Designing a nanobody against a bacterial winged helix-turn-helix regulator

A lone phenylalanine sat on a helix of the target, offering an oily ring in a site otherwise crowded with arginines. The target was a bacterial winged helix-turn-helix transcriptional regulator, and the binder was a nanobody, a single antibody domain with three binding loops called CDR1, CDR2 and CDR3. All structures and shifts in binding here came from computation, not measurement.

Target sequence: MKNAIEFNPYSKACPSREVLGEVGNLWSVLIIVSLSDGPLRFGQLQSRIEGISNRMLTQTLRNLERDGLILRTQLPEVPPRVEYSLTDLGTHMLKPLSQVEKWVLQYMPQIMENREKYDAIVAE

Starting nanobody: QVQLQESGGGLVQAGGSLRLSCAVSGSGFIILAVDWYRQAPGKQRELVASLIGDDDTSYADSVKGRFTITRDNAKNTVYLQMNSLKPEDTAVYYCHARVLDEVNKDYEYDYWGQGTQVTVSS

This is the structural model for those sequences.
Amino acid sequence: MKNAIEFNPYSKACPSREVLGEVGNLWSVLIIVSLSDGPLRFGQLQSRIEGISNRMLTQTLRNLERDGLILRTQLPEVPPRVEYSLTDLGTHMLKPLSQVEKWVLQYMPQIMENREKYDAIVAE
Amino acid sequence: QVQLQESGGGLVQAGGSLRLSCAVSGSGFIILAVDWYRQAPGKQRELVASLIGDDDTSYADSVKGRFTITRDNAKNTVYLQMNSLKPEDTAVYYCHARVLDEVNKDYEYDYWGQGTQVTVSS
């Protein structure tokens, strides 16, 4: 082992906690999955991800770029265009994120049933 | 076309304050983010502060607690309030904006100002 740096997401001060929160974020998940088939531009991402605002898309893209999960590329065209694509690191996140998405879709009927039961108890 | 004009730089003694302004002119765009960078002689340009939208701010560790970025939407101007200035804050300060074409949102652009000198004497 070359490096003995240890990360503990249960510690408030550990930066792994921020990264765990980022990749668990709805917008981060949808952006990374949207880029699985190739580069997209800002407007294409916003069109694909219903309900995301300019602010939230900008913030999430900057966070993903800062962590090296996506690459922001300015193409040498006239007018110049910016594209977003997955890095190798970002591509490694596709599998865990797709497994979380699959779990959600598989168990949504049970979750909805559990919500009904809970809401009935709270009502009286 | 978008243009950025910095102002407010100058000479100040250590412990003093300056407020930089970045006036954004032009039409047909949406400002996604405005950043302040600085470049000291012989050094690489470094990010100092960022503002996404109206209130999403972040700062480099070296300036956190001393610098504040704000926006006046009526004037389309972004400010960097610099307090407790140190000699190591001496640099040319650049305004940078990421903007989106408001008609065709596939077109995102980066714009830079010409810079304003800040000199902090000991």

Residues were numbered sequentially along each chain, not by an antibody scheme. Each trial mutated the template, meaning the best nanobody so far, and was compared with it.

1. Arg98Ile and Glu108Ala removed two charges from CDR3. The binder's Arg98 had formed a salt bridge with the target's Glu65 while lying near its like-charged Arg62 and Arg72. The binder's Glu108 had paired with target Arg72, rested against Val82 and hydrogen-bonded to Tyr84. The variant's predicted affinity was lower than the template's. Both new side chains only grazed the target, so lost contacts were a likely cost, though neither mutation could be blamed alone.

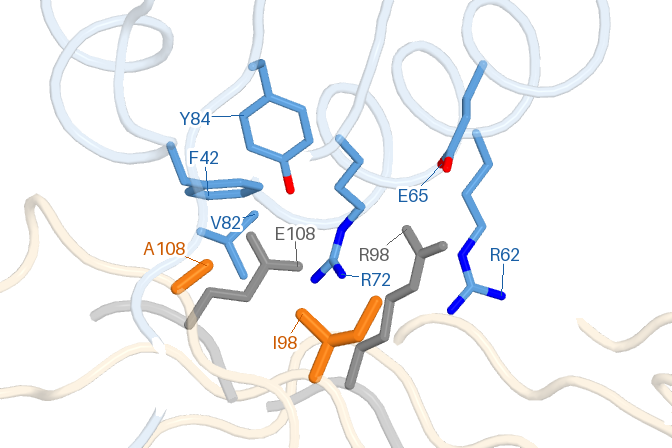
Arg98Ile and Glu108Ala near target Arg62, Glu65, Arg72 and Tyr84, with old side chains in gray, new ones in orange and target residues in blue. These views use one predicted model apiece and draw its polar contacts as dashes; a bond that most other predictions lack is treated as absent in the text.

2. Lys105Leu changed a CDR3 residue whose backbone had hydrogen-bonded to that of the target's Gly43. Engineered into the template, the mutation was predicted to loosen binding sharply. The nanobody could no longer be placed reliably on the target. Leucine can make the same backbone bond, so the contacts did not explain the loss.

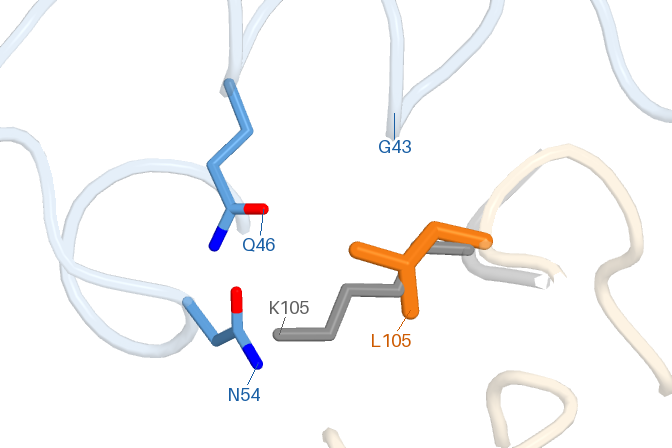
Lys105Leu beside target Gly43, Gln46 and Asn54.

3. Asp56Tyr put a ring in CDR2, where the aspartate had leaned on the target's Gln59 and hydrogen-bonded to it. With this mutation applied, binding was expected to stay flat, and the template was kept. Tyrosine lost the hydrogen bond but still lay against that glutamine, suggesting that the bond was dispensable.

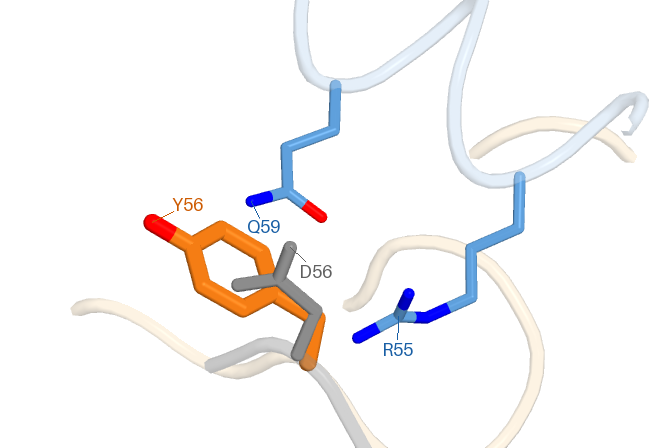
Asp56Tyr with target Arg55 and Gln59.

4. Glu108Lys reversed the charge of the CDR3 residue that met Arg72, Val82 and Tyr84 on the target's strands. Computed affinity was far lower than the template's. No dependable arrangement of the complex emerged, plausibly because a positive side chain now faced the arginine that had been the glutamate's partner.

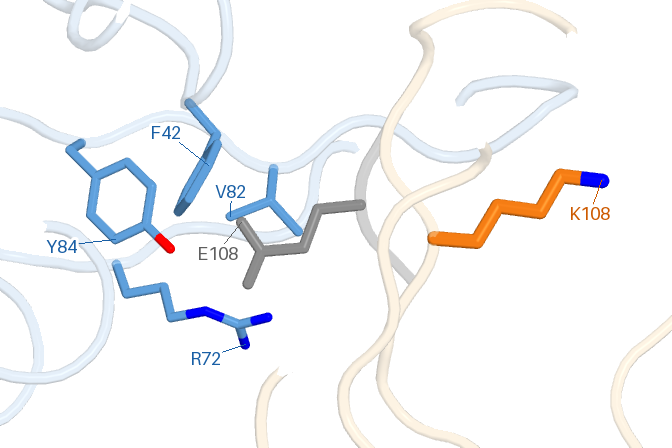
Glu108Lys laid onto the template's pose, with target Phe42, Arg72, Val82 and Tyr84.

5. Leu32Pro and Ile52Thr altered two hydrophobic contacts with the target's helices. Leu32 in CDR1 had touched target Phe42, Asn54 and Thr58, while Ile52 in CDR2 had touched target Thr58 and Gln59. Built into the template, the pair greatly weakened predicted binding and left the nanobody's position uncertain. Proline may have distorted its loop, and threonine offered less oily surface, but the effects could not be separated.

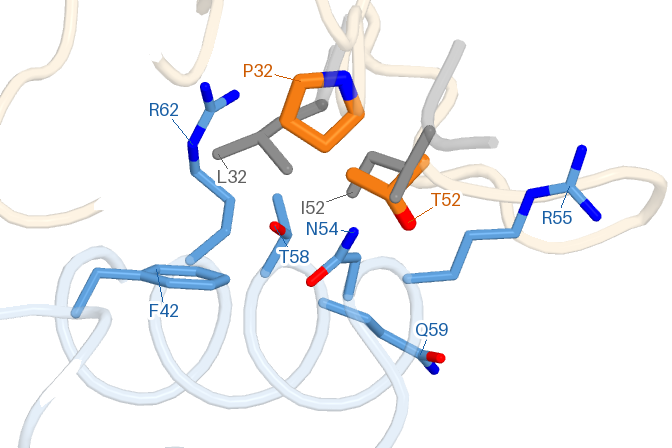
Leu32Pro and Ile52Thr among target Phe42, Asn54, Thr58 and Gln59.

6. Glu108Met put a flexible, uncharged side chain in place of the glutamate paired with the target's Arg72. Modelled binding stayed level, and the mutation was not carried forward. Methionine settled against target Phe42 and Val82. Elsewhere, the binder's Ser50 lost its hydrogen bond to target Arg62, and the binder's Arg98 lost its salt bridge. Hydrophobic packing apparently made up for the missing polar contacts.

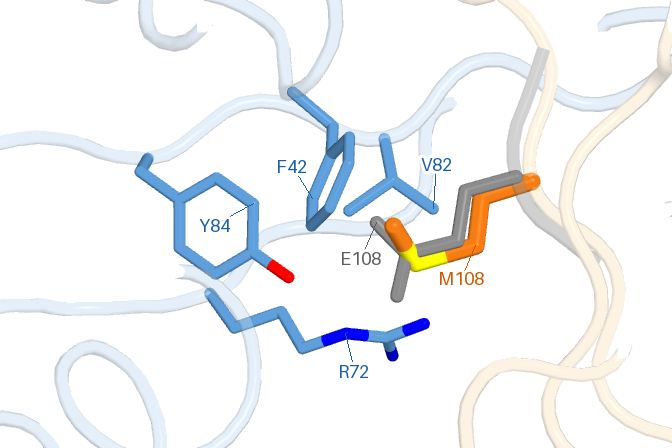
Glu108Met with target Phe42, Arg72, Val82 and Tyr84.

7. Glu108Trp brought the largest side chain to the same spot, where glutamate had reached the target's Arg72, Val82 and Tyr84. This variant's predicted affinity fell far below the template's, and it had no convincing placement. Since methionine had been tolerated without a charge, the likely problem was the rigid bulk of tryptophan.

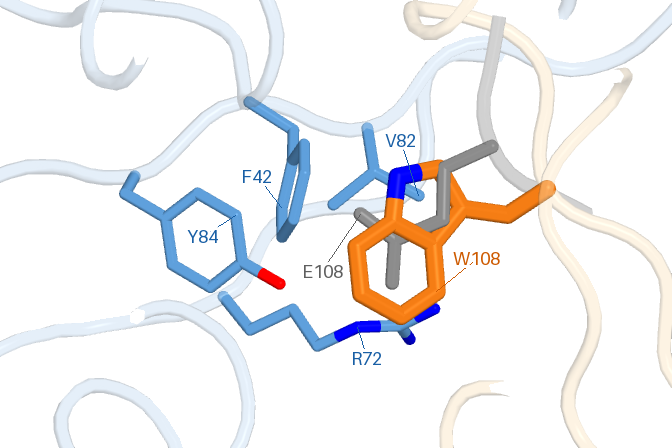
Glu108Trp with target Phe42, Arg72, Val82 and Tyr84.

8. Asp106Ser neutralized a CDR3 residue that had lain against the target's loop residue Arg41 in a salt bridge. Introduced into the template, the mutation preserved predicted binding but was not adopted. Serine stayed against that arginine and hydrogen-bonded to it, which seemed an adequate substitute for the charge pair.

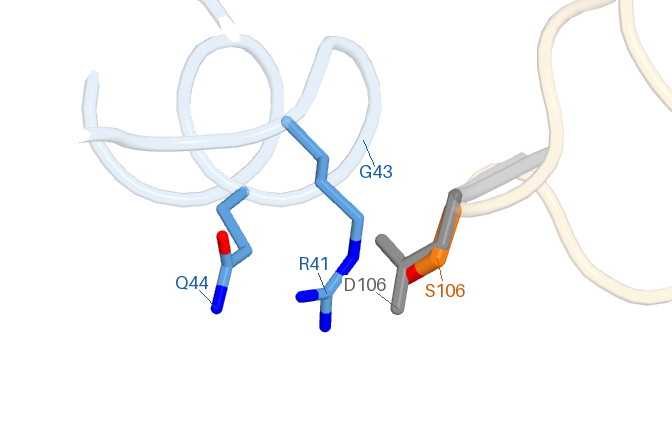
Asp106Ser beside target Arg41, Gly43 and Gln44.

9. Leu32Ile moved a branch in the CDR1 side chain that rested on the target's Phe42, Asn54 and Thr58. With this swap, binding was predicted to go down. Isoleucine only brushed those residues, although the binder's Lys105 gained a hydrogen bond to target Asn54. The two side chains are similarly oily, so shape probably made the difference.

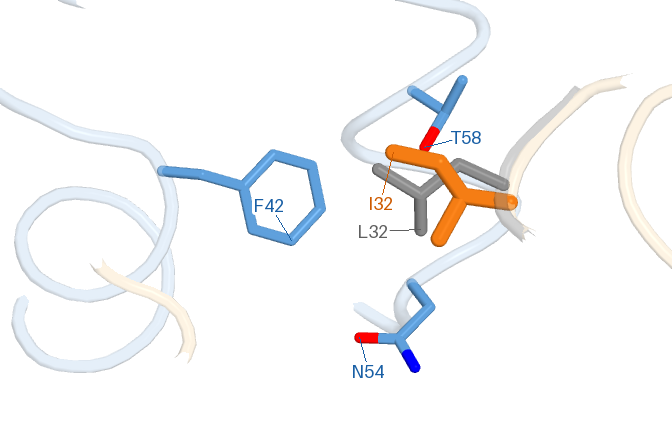
Leu32Ile facing target Phe42, Asn54 and Thr58.

10. Ile52Asp and Asp56Glu added one acid to CDR2 and lengthened another. The isoleucine had covered the target's Thr58 and Gln59, and the aspartate had hydrogen-bonded to that glutamine. The variant's computed affinity was lower than the template's. Both new residues made salt bridges, Asp52 with target Arg62 and Glu56 with target Arg55. These may not have repaid the lost packing, since charged groups must shed water to pair up.

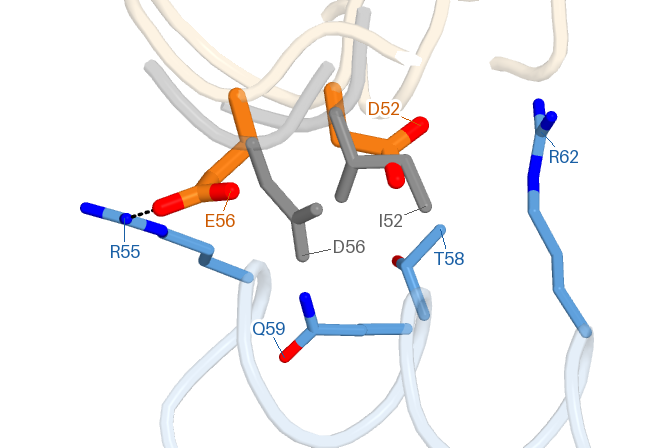
Ile52Asp and Asp56Glu with target Arg55, Thr58, Gln59 and Arg62.

11. Asp55Asn took the charge off a CDR2 residue that had formed a salt bridge with the target's Arg55. Placed in the template, the mutation left predicted binding about the same and was not kept. Asparagine made no lasting contact with the target, which suggested that the bridge had contributed little.

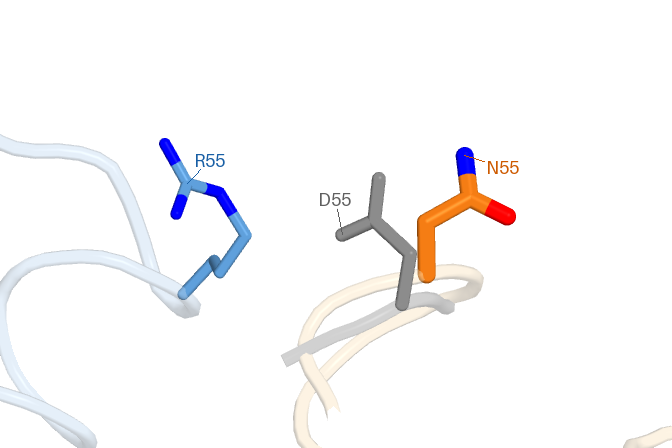
The binder's Asp55Asn near target Arg55.

12. Asp35Glu in CDR1 and Asp110Tyr in CDR3 replaced aspartates that had paired with the target's Arg62 and Arg72, respectively. With both applied, binding was expected to drop steeply. The complex could not be modelled with confidence. Either larger side chain might have fitted poorly, but neither was tested alone.

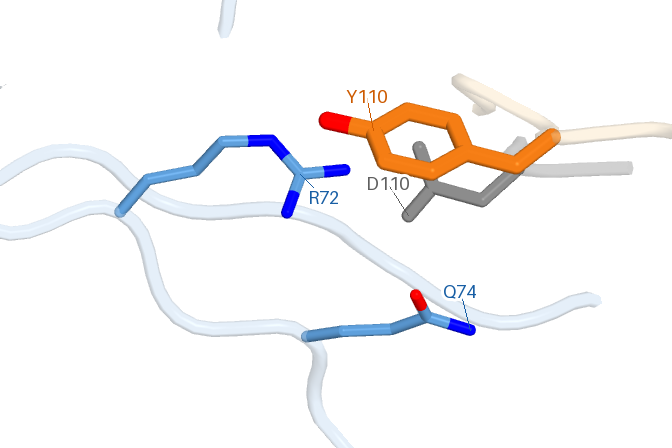
Asp110Tyr with target Arg72 and Gln74.

13. Asp106Tyr and Asp110Glu changed the CDR3 aspartates bridging to the target's Arg41 and Arg72. Predicted affinity was lower than that of the template, still the starting design. Glutamate kept the bridge to target Arg72, while tyrosine left Arg41 for the target's Gly43 and Gln44. The binder's Tyr107 also slipped off target Pro79. The loop may have sat less comfortably, though the responsible mutation was unclear.

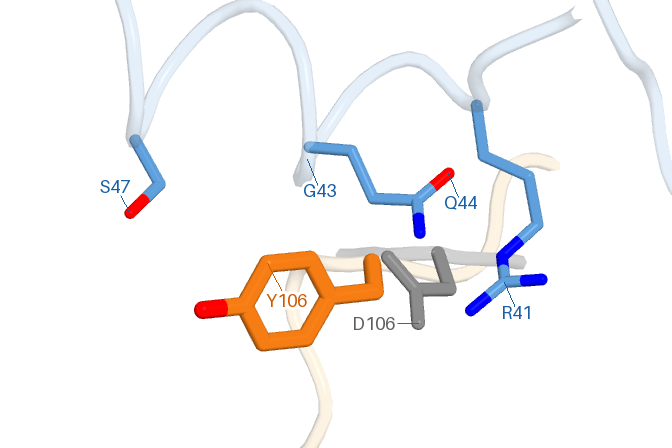
Asp106Tyr near target Arg41, Gly43, Gln44 and Ser47.

14. Asp110Val substituted a small, branched hydrophobic residue for one of the acids paired with the target's Arg72. Engineered into the template, it was predicted to tighten binding, and this variant became the new template. Valine nestled against target Gln74 and made a backbone hydrogen bond with target Pro80. The backbone bond to target Gly43 passed from the binder's Lys105 to its Asp106. The binder's Tyr107 moved from target Pro79 to Arg41, and the binder's Arg98 traded target Glu65 for a hydrogen bond to Tyr84. The gain probably reflected a resettling of CDR3 as a whole.

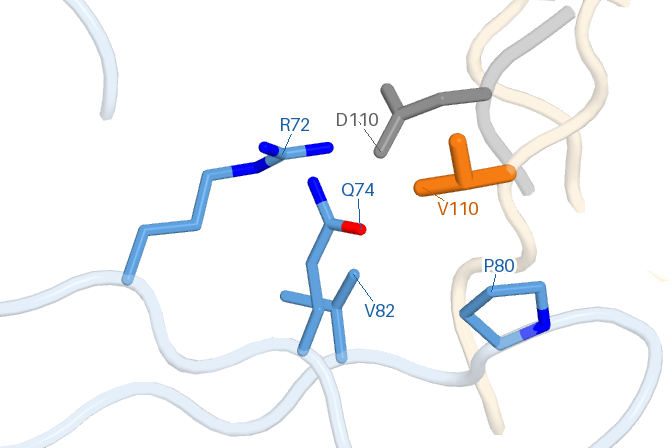
Asp110Val with target Arg72, Gln74, Pro80 and Val82.

15. Glu108Ala, now on its own, trimmed the glutamate that engaged the target's Arg72 and Tyr84 and met its Val82 through both packing and a backbone hydrogen bond. With this mutation applied, predicted binding went down sharply, and the template was retained. No trustworthy complex was found. Alanine presumably could supply neither glutamate's polar bonds nor methionine's packing.

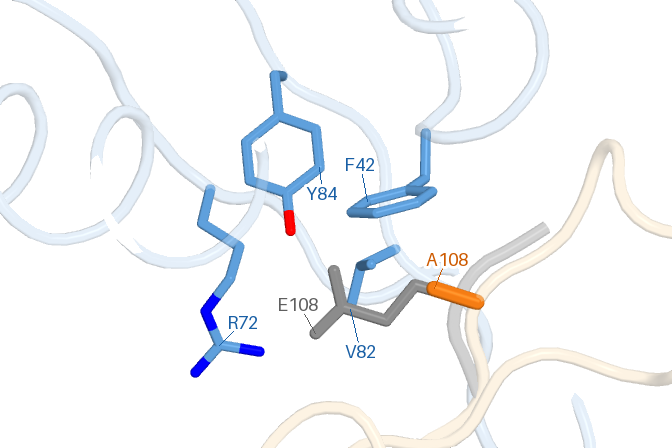
Glu108Ala with target Phe42, Arg72, Val82 and Tyr84.

16. Arg98Ser shortened the CDR3 arginine that had hydrogen-bonded to the target's Tyr84 while sitting close to its Arg62 and Arg72. The variant had higher computed affinity and took over as the template. Serine hydrogen-bonded to target Arg72, while the binder's Glu108 gained packing against target Phe42 and the binder's Val110 against target Pro80. Relief from charge repulsion and crowding was the likely reason.

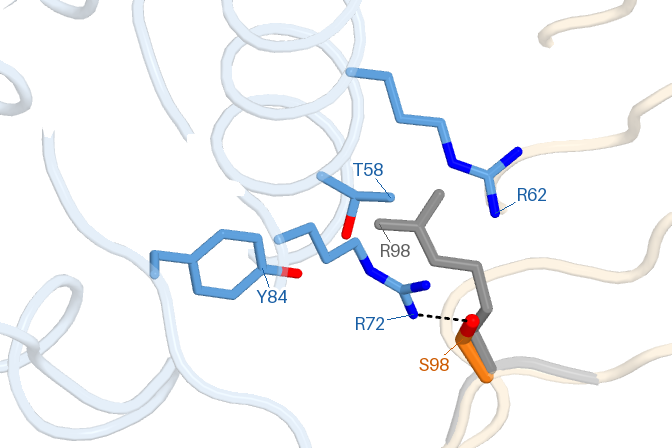
Arg98Ser among target Thr58, Arg62, Arg72 and Tyr84.

17. Asp106Leu and Tyr107Asp moved a negative charge one step along CDR3. The old aspartate had paired with the target's Arg41 and bonded to the backbone of its Gly43 and Gln44, while the tyrosine had lain against its Arg41 and Arg81. Added to the template, the pair tightened predicted binding, and both were kept. Leucine retained the backbone bond to target Gly43 and covered it and its neighbours Arg41 and Gln44. The new Asp107 bridged both arginines, and the binder's Glu108 gained packing against target Tyr84. A better-placed charge and added packing may both have helped, but neither was isolated.

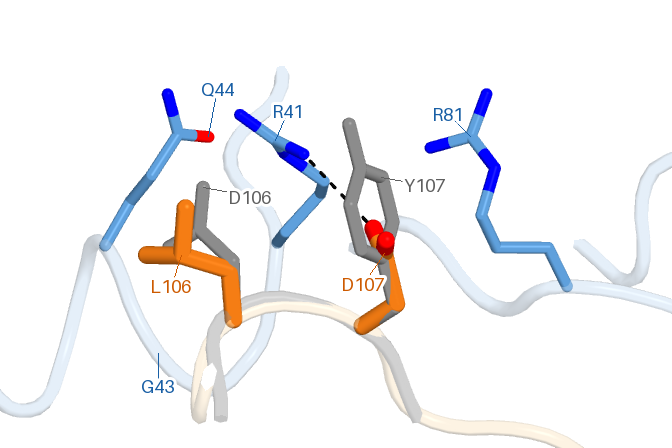
Asp106Leu and Tyr107Asp with target Arg41, Gly43, Gln44 and Arg81.

The best design carried Arg98Ser, Asp106Leu, Tyr107Asp and Asp110Val, all in CDR3. It was predicted to bind far better than the starting nanobody, with a confidently modelled interface.

Final nanobody: QVQLQESGGGLVQAGGSLRLSCAVSGSGFIILAVDWYRQAPGKQRELVASLIGDDDTSYADSVKGRFTITRDNAKNTVYLQMNSLKPEDTAVYYCHASVLDEVNKLDEYVYWGQGTQVTVSS

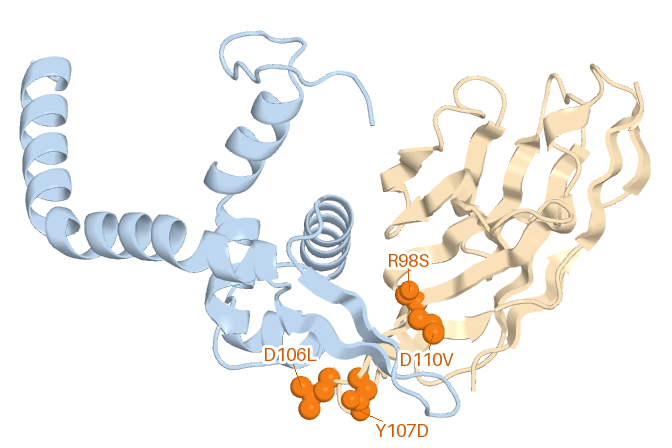
The whole final complex, with the target in pale blue, the nanobody in pale orange and the mutated side chains as orange spheres.

The predictions favored acids placed precisely against this target's arginines. Binder position 108 was best kept as glutamate, reaching target Arg72 and Tyr84, although methionine was tolerated in the starting design. Aspartate at binder position 107, together with leucine at 106, suited the patch around target Arg41 and Arg81. A small polar serine was preferred at binder position 98, and a compact valine at 110. Against the target's helices, the best design retained Leu32 and Leu100 on target Phe42, Ile52 on target Thr58 and Gln59, and Asp35 and Ser50 on target Arg62, though only Leu32 among these was tested alone.

The predictions argued against lysine, tryptophan or alanine at binder position 108, arginine at 98, isoleucine at 32 and leucine at 105. They also gave no reason to collect salt bridges for their own sake: those from the binder's Asp55, Asp106 and Asp110 were dispensable, and a more acidic CDR2 fared worse. What they favored was a few well-aimed charges supported by close packing and backbone hydrogen bonds.